# Side-chain changes in an antibody Fv modelled against a DUF2188 protein

Target, a DUF2188 domain-containing protein from unclassified Bacteroidota (possibly one domain of it): MSMRKFYTKKRGKSLASLAQQVEVAKFHVISGDSNWRVVSEGNVKAIKAFSTMEQAVTFAKVIAEKRTGEVVVHEDSGQIKDRITFTVAH

Starting Fv: VH: EVQLVESGGGLVQPGGSLRLSCAASGFTIRDTYIHWVRQAPGKGLEWVASILPHISLTYYADSVKGRFTISADTSKNTAYLQMNSLRAEDTAVYYCARDGFDEDESNGGMAYWGQGTLVTVSS VL: DIQMTQSPSSLSASVGDRVTITCRASQSNIDAVAWYQQKPGKAPKLLIYSATSLQSGVPSRFSGSRSGTDFTLTISSLQPEDFATYYCQQGQKAPLTFGQGTKVEIK

Modelled complex:
């Protein structure tokens, strides 16, 4: 029995399985009472709070870029205002 | 005074549906995580679902994905748990809970709990 | 997923005893660990959050500590009202997970 034959079929499934396990990191920028928060998907706890939206977006971009992720900026209503995706770290 | 009051529990047959409500007062649910946690008779605590209503960000336990839906109506300051395709193992007291906060950040501890509502799934 | 392995499952102790309950996280860098007390027929009550912070209104005989992935709840001098079941919980990453619980019985 060749490991190559089973590996090829298993490799195809393993690659699809591995791709499903590697999720794009998403960071949400949302307003609070008197601040702006960065919330990472998968973490219930807020990452950090900032006094302005600009500060929060700048912070979120730094961590999303490092993780090849995405920043989703929300209006006060909760609707998406902007979406910034990082595909390759430079 | 922060309060959470669950309602909507009852007896239902397997395959049936129920909608639980978590009415909040003393705070607005928009900017907080609201959790559903259940406890089967004589058993431990099991997290079921969470929502951050402001952006409708939701999380589910694997045991309930595809069957339960957490939602919120901020105008009524109320969270909901729609439970479909109920099974005997879903029999439990269902609590809603809210996080405690440090400097406008969730500290990951559920500081406020309702009294619970009993859901019994039985033939 | 992060498992929280709690021990012991039960214990018996006398009033005045020092009681220690341990919870081990299956992953490192988990900071949002909470401890709850639950009495029969009641909702859980938060005792400790963020591993070591005492919740407002909780007696100072309760304390939390951590060493790496090991988290500990200590009751420095057990009182009759401390007869209850205790749970640890990580509240940082979904799925949120509880320990199996520790039933504390007073002799």
């Amino acid at each position: 029995m060749s490991m190559r034959k089973f590996y090829t079929k298993k490799r195809g499934k393993s690659l699809a399985s591995l791709a499903q396990q590697v999720e794009v990191a998403k960071f949400h920028v949302i307003s609070g009472d008197s601040n702006w928060r960065v919330v990472s998907e998968g973490n219930v706890k807020a990452i950090k709070a900032f006094s302005t939206m600009e500060q929060a977006v700048t912070f979120a971009k730094v961590i999303a870029e490092k993780r090849t992720g995405e920043v989703v900026v929300h209006e006060d209503s909760g609707q998406i205002k902007d979406r910034i995706t990082f595909t390759v770290a430079h | 005074e922060v309060q959470l009051v669950e309602s909507g529990g009852g007896l239902v047959q397997p395959g049936g549906s129920l909608r639980l409500s978590c009415a909040a007062s003393g705070f607005t649910i928009r900017d907080t995580y609201i959790h559903w946690v259940r406890q089967a008779p004589g058993k431990g605590l099991e997290w079921v679902a969470s929502i951050l209503p402001h952006i409708s960000l939701t999380y589910y336990a694997d045991s309930v994905k595809g069957r339960f839906t957490i939602s919120a109506d901020t105008s009524k300051n109320t969270a909901y748990l729609q439970m479909n395709s109920l099974r005997a193992e879903d029999t439990a007291v269902y609590y809603c809970a809210r996080d405690g906060f440090d400097e406008d950040e969730s500290n990951g501890g559920m500081a406020y709990w309702g009294q619970g509502t009993l859901v019994t799934v039985s033939s | 997923d992060i498992q929280m392995t709690q021990s012991p499952s039960s214990l018996s102790a006398s009033v005045g005893d020092r009681v220690t309950i341990t919870c081990r996280a299956s992953q490192s860098n988990i900071d949002a660990v909470a401890w709850y007390q639950q009495k029969p027929g009641k909702a859980p009550k938060l005792l400790i959050y963020s591993a070591t912070s005492l919740q407002s209104g909780v007696p100072s005989r309760f304390s939390g500590s951590r060493s790496g992935t090991d988290f500990t709840l200590t009751i420095s001098s057990l009182q009759p009202e401390d007869f209850a079941t205790y749970y640890c919980q990580q509240g940082q990453k979904a799925p949120l997970t509880f320990g199996q619980g520790t039933k504390v019985e007073i002799k």

The site comprised the target's strand residues His28, Ile30, Arg37 and His74 and the loops around Gly32, Val44 and Asp76. Initially, VH Ile55 lay against His28, Ile30 and His74, while VH Arg30 and VH His54 engaged Asp76. VH Tyr33, VH Tyr59 and CDR-L3 gathered around Gly42 and Val44.

Binder residues are labelled VH or VL and numbered sequentially along each chain; unlabelled residues belong to the target. All structures and binding outcomes came from a prediction model, and none was measured.

## VH Y33F

Predicted affinity increased over the starting design, making this mutant the running best. VH Tyr33, in CDR-H1, had packed against Val44 and hydrogen-bonded to its backbone; phenylalanine kept only the packing. VH His35 now touched Val44 and VH Tyr59 bonded to the Asn43 backbone, although VH Asp104 lost its bond to Asn35. Removing the hydroxyl may have let the loop settle more closely.

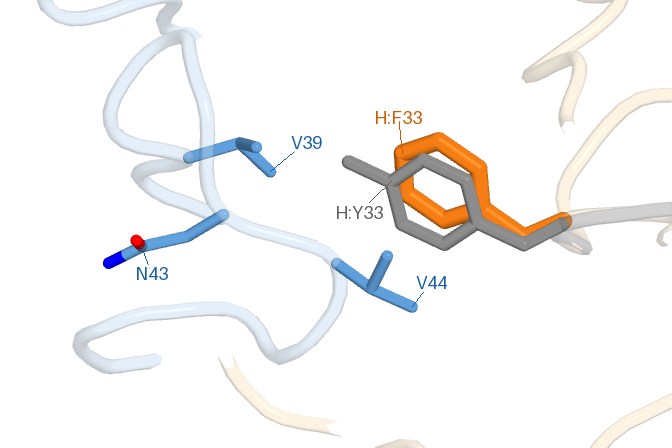
VH Y33F beside Val39, Asn43 and Val44, with the old side chain gray, the new one orange and target residues blue. The close-ups each come from a single predicted structure, whose polar contacts are dashed; only those that persist from model to model count as bonds in the text.

## VH Y59L

This mutant was expected to be a much weaker binder than the running best. VH Tyr59, in CDR-H2, had covered Gly42, Asn43 and Val44 and hydrogen-bonded to the backbone of the first two. Leucine has neither its reach nor its hydroxyl, and the complex could not be modelled reliably.

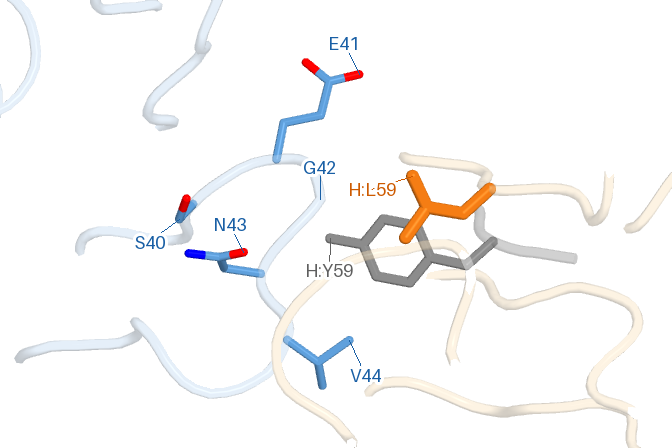
VH Y59L with target residues Ser40 to Val44.

## VL G91S

Predicted affinity was about unchanged, and the change was not kept. VL Gly91, in CDR-L3, had only grazed Val44 and Lys45. Serine grazed Val44 alone, and the backbone bond between VL Gln92 and Val44 disappeared without evident cost.

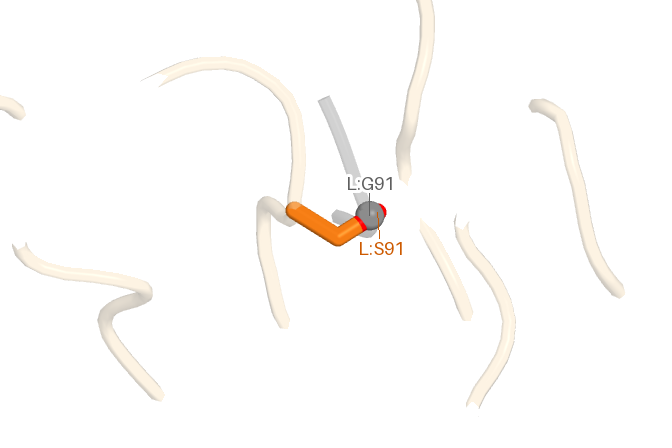
VL G91S, with no target residue near enough to be drawn.

## VH Y59F

The mutant scored far below the running best, with no dependable binding geometry. Phenylalanine preserves the ring of VH Tyr59 but cannot hydrogen-bond to the Gly42 and Asn43 backbone, suggesting that the hydroxyl helped anchor this loop.

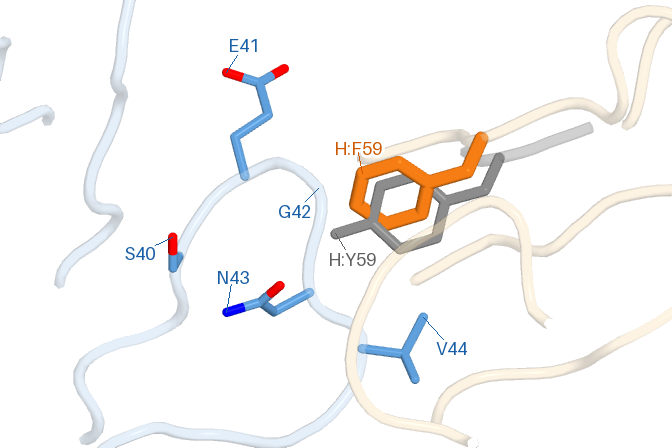
VH Y59F alongside the stretch from Ser40 to Val44.

## VH D104F

This mutant scored level with the running best and was set aside. VH Asp104, in CDR-H3, had only brushed Ser34, Asn35 and Arg37. Phenylalanine also came near Asp33 but found no firm packing on this polar surface.

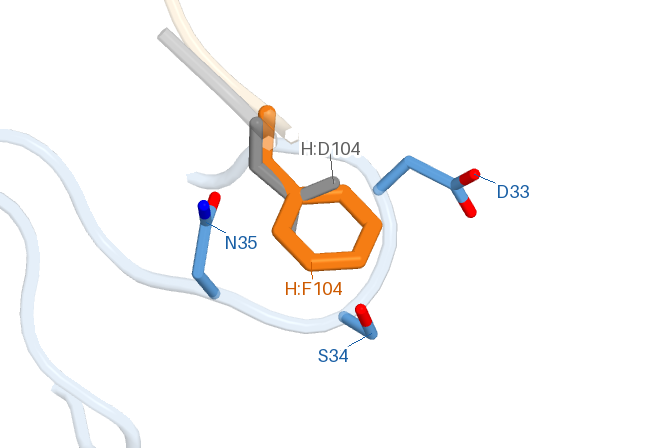
VH D104F near Asp33, Ser34 and Asn35.

## VH Y59A

Predicted affinity decreased. Alanine removed both the ring and the hydroxyl that VH Tyr59 had presented to the Gly42–Val44 loop, and the model could not place the Fv confidently. The contacts did not explain why this cost less than leucine or phenylalanine.

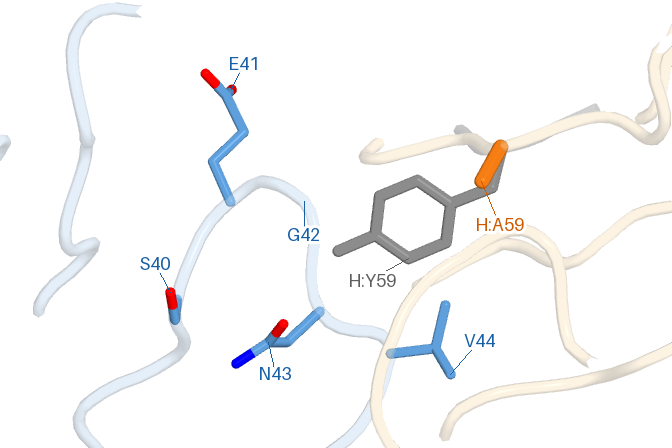
VH Y59A with Gly42, Asn43, Val44 and their neighbours.

## VH L57F

A much weaker binder was expected from this change. VH Leu57, in CDR-H2, had rested against Glu41, whereas the mutant had no reliable placement. The larger, rigid ring may not have fitted there.

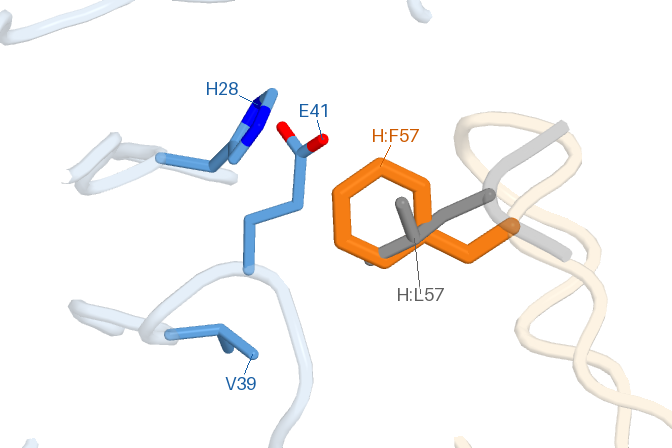
VH L57F near His28, Val39 and Glu41.

## VH L52V

Predicted affinity decreased sharply, and the modelled complex became uncertain. VH Leu52 had made only slight contact with Ile30, too little to explain the loss. The shorter, beta-branched valine may have disturbed the shape of CDR-H2.

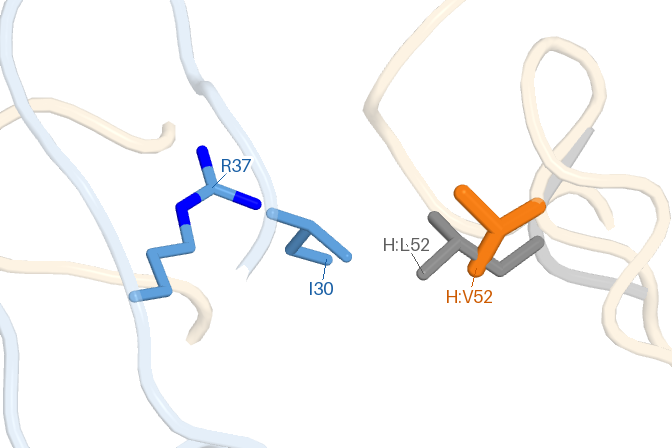
VH L52V with Ile30 and Arg37.

## VL K93G

The mutant scored below the running best. VL Lys93 had skimmed Gly42 and Asn43, and glycine skimmed these and Val44, so the contacts offered no clear cause. Glycine may have loosened CDR-L3, whose flanking residues bonded to the target backbone.

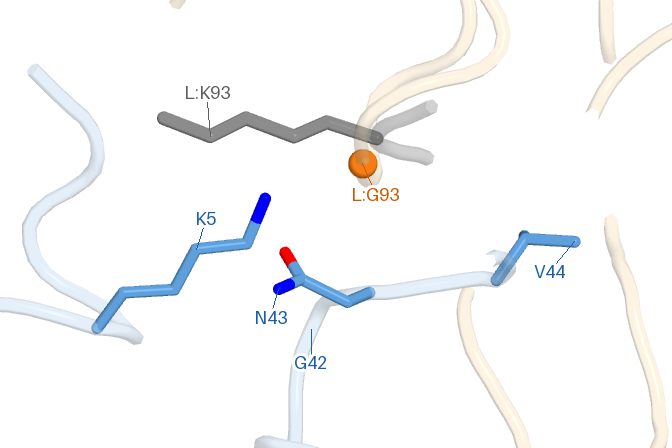
VL K93G with Lys5, Gly42, Asn43 and Val44.

## VH R30Y

This mutant was expected to be a weaker binder. VH Arg30, in CDR-H1, had hydrogen-bonded to the Asp76 backbone. Tyrosine bonded to the backbone of both Asp76 and Ser77, but VH His54 stopped packing on Asp76. That loss, or the removal of positive charge near an aspartate, may have outweighed the extra bond.

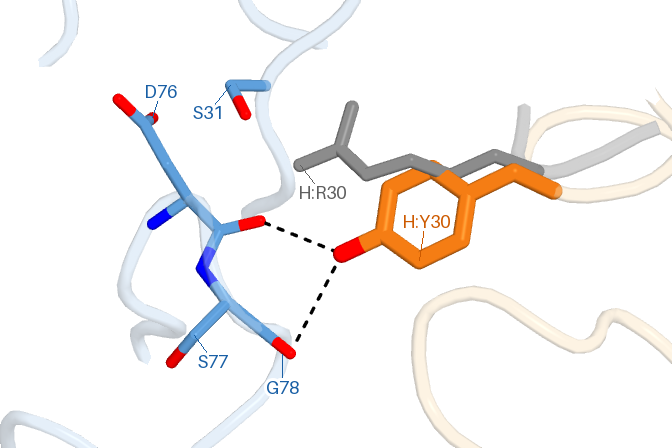
VH R30Y beside Ser31, Asp76, Ser77 and Gly78.

## VH F33S

Predicted affinity decreased greatly, and no trustworthy complex emerged. VH Phe33 had packed against Val44, and the small, polar serine probably left that hydrophobic side chain poorly covered.

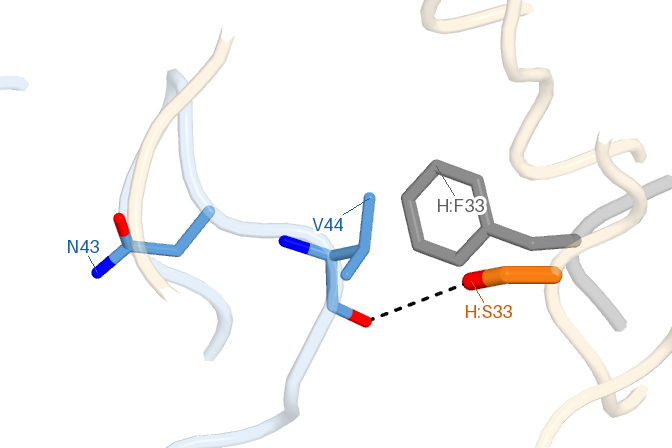
VH F33S next to Asn43 and Val44.

## VH D31K

The mutant scored above the running best and replaced it. VH Asp31, in CDR-H1, had sat close to the like charge of Asp33. Lysine removed that pairing, formed a salt bridge with Asp76, and both packed against and hydrogen-bonded to Ser31 and the Gly32 backbone. A long, positive side chain apparently suited this acidic patch.

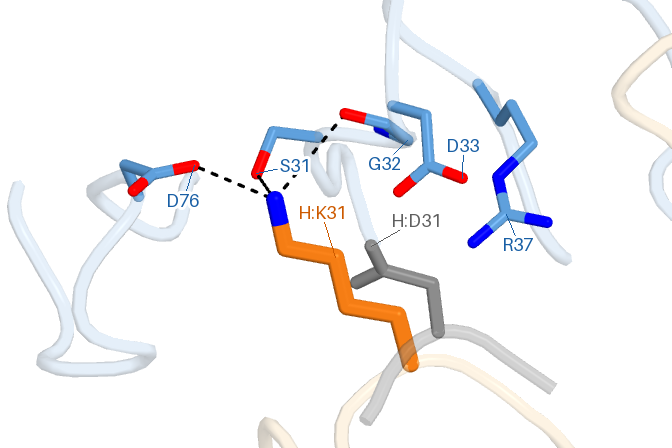
VH D31K among Ser31, Gly32, Asp33, Arg37 and Asp76.

## VH F33Y

Restoring tyrosine, now alongside VH Lys31, gave a mutant that scored far below the running best. Like phenylalanine, it packed on Val44, but its original hydrogen bond did not return. VH His35 lost contact with Val44, and VH His54 gave up its Ser31 packing and Asp76 backbone bond for a bond to the Ser31 backbone. The hydroxyl again seemed to hinder the neighbouring contacts.

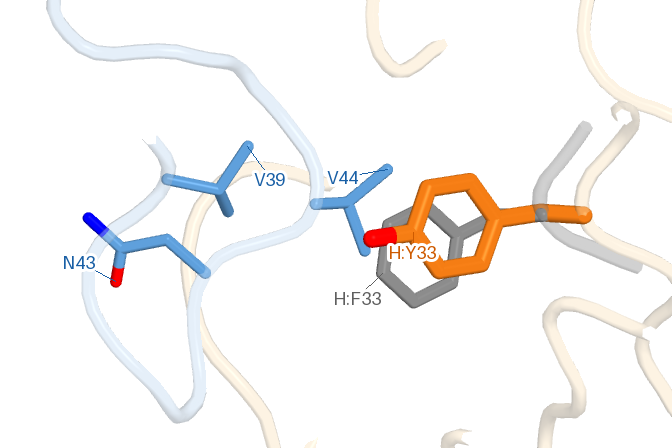
VH F33Y with Val39, Asn43 and Val44.

## VH D104Y

This mutant was expected to be a stronger binder and became the running best. By this stage VH Asp104 hydrogen-bonded to Ser34 but lay near the negative Asp33. Tyrosine only grazed Arg37, while VH Arg30 regained a salt bridge with Asp76. Relief of repulsion may have helped. Phenylalanine had made no difference in an earlier background without that close charge pairing, so the hydroxyl's contribution remained unclear.

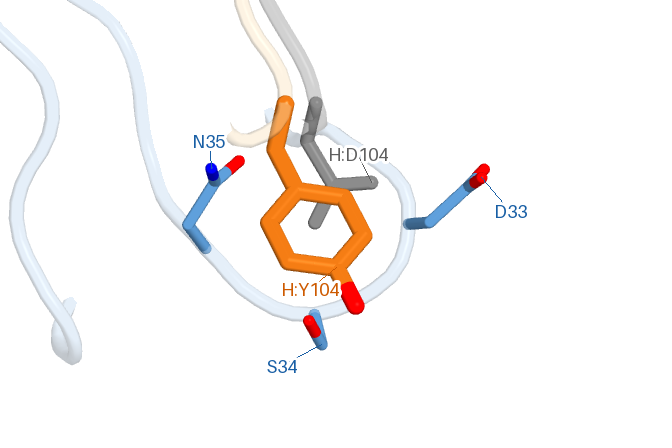
VH D104Y beside Asp33, Ser34 and Asn35.

## VH N107D

A large decrease in predicted affinity followed this change. VH Asn107, in CDR-H3, had made marginal contact with Lys45. Aspartate packed against it without forming a salt bridge, while VH His54 and VH Ile55 lost their packing on Asp76 and Gly78, respectively. The Fv may have shifted at the expense of CDR-H2.

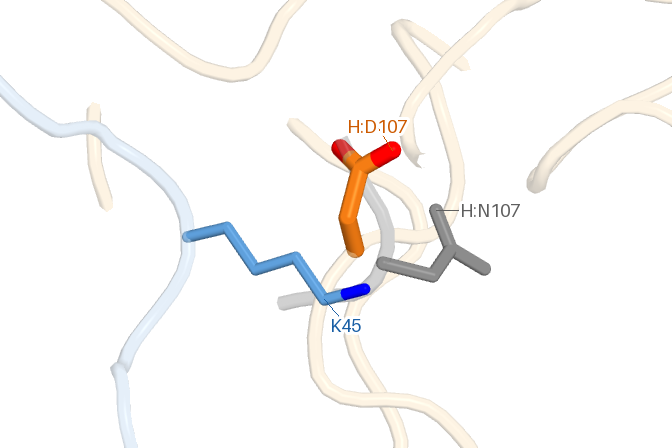
VH N107D with Lys45.

## VH S106M

The mutant scored about the same as the running best and was not retained. VH Ser106, in CDR-H3, had lightly touched Val44 and Lys45. Methionine packed on Arg37, Val39 and Ala46 and made a backbone bond with Ala46. VH Tyr104 gained a bond to Asn35 and VL Ala32 met Lys45, but VH Ile55 left Gly78. The added contacts brought no net predicted benefit.

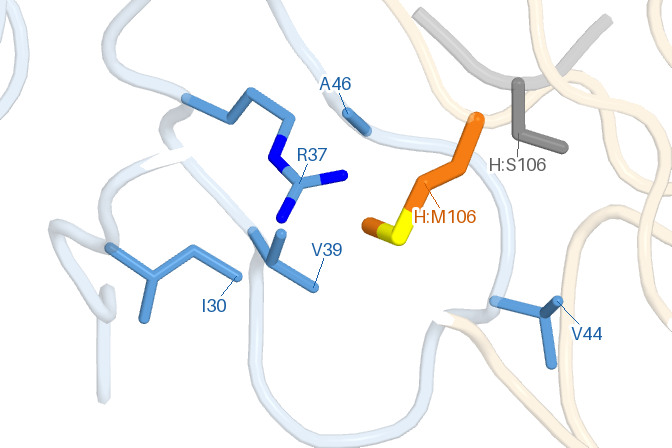
VH S106M among Ile30, Arg37, Val39, Val44 and Ala46.

## The final design and the target's preferences

The overall best carried VH Y33F, D31K and D104Y: VH: EVQLVESGGGLVQPGGSLRLSCAASGFTIRKTFIHWVRQAPGKGLEWVASILPHISLTYYADSVKGRFTISADTSKNTAYLQMNSLRAEDTAVYYCARDGFDEYESNGGMAYWGQGTLVTVSS VL: DIQMTQSPSSLSASVGDRVTITCRASQSNIDAVAWYQQKPGKAPKLLIYSATSLQSGVPSRFSGSRSGTDFTLTISSLQPEDFATYYCQQGQKAPLTFGQGTKVEIK

It was expected to be a much stronger binder than the starting Fv, although its interface was modelled with only moderate confidence.

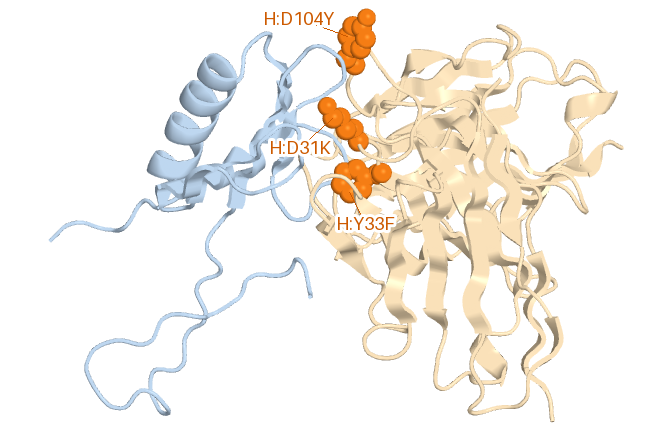
The final complex, with the target pale blue, the binder pale orange and the changed side chains as orange spheres.

At the Gly42–Val44 loop, the predictions favored phenylalanine at VH 33 to cover Val44 and tyrosine at VH 59 to hydrogen-bond to the backbone. Near Asp33 and Asp76, they favored positive side chains at VH 30 and VH 31, and tyrosine over aspartate at VH 104. Leucine was preferred to valine at VH 52 and to phenylalanine at VH 57. VH His35, His54 and Ile55 and VL Gln92, Ala94 and Leu96 also carried the interface, but were never varied.

The predictions argued against serine or tyrosine at VH 33, losing the hydroxyl at VH 59, glycine at VL 93, and aspartate at VH 31 or VH 107. They also disfavored new contacts gained at the cost of the hold of VH His54 on the Asp76 loop.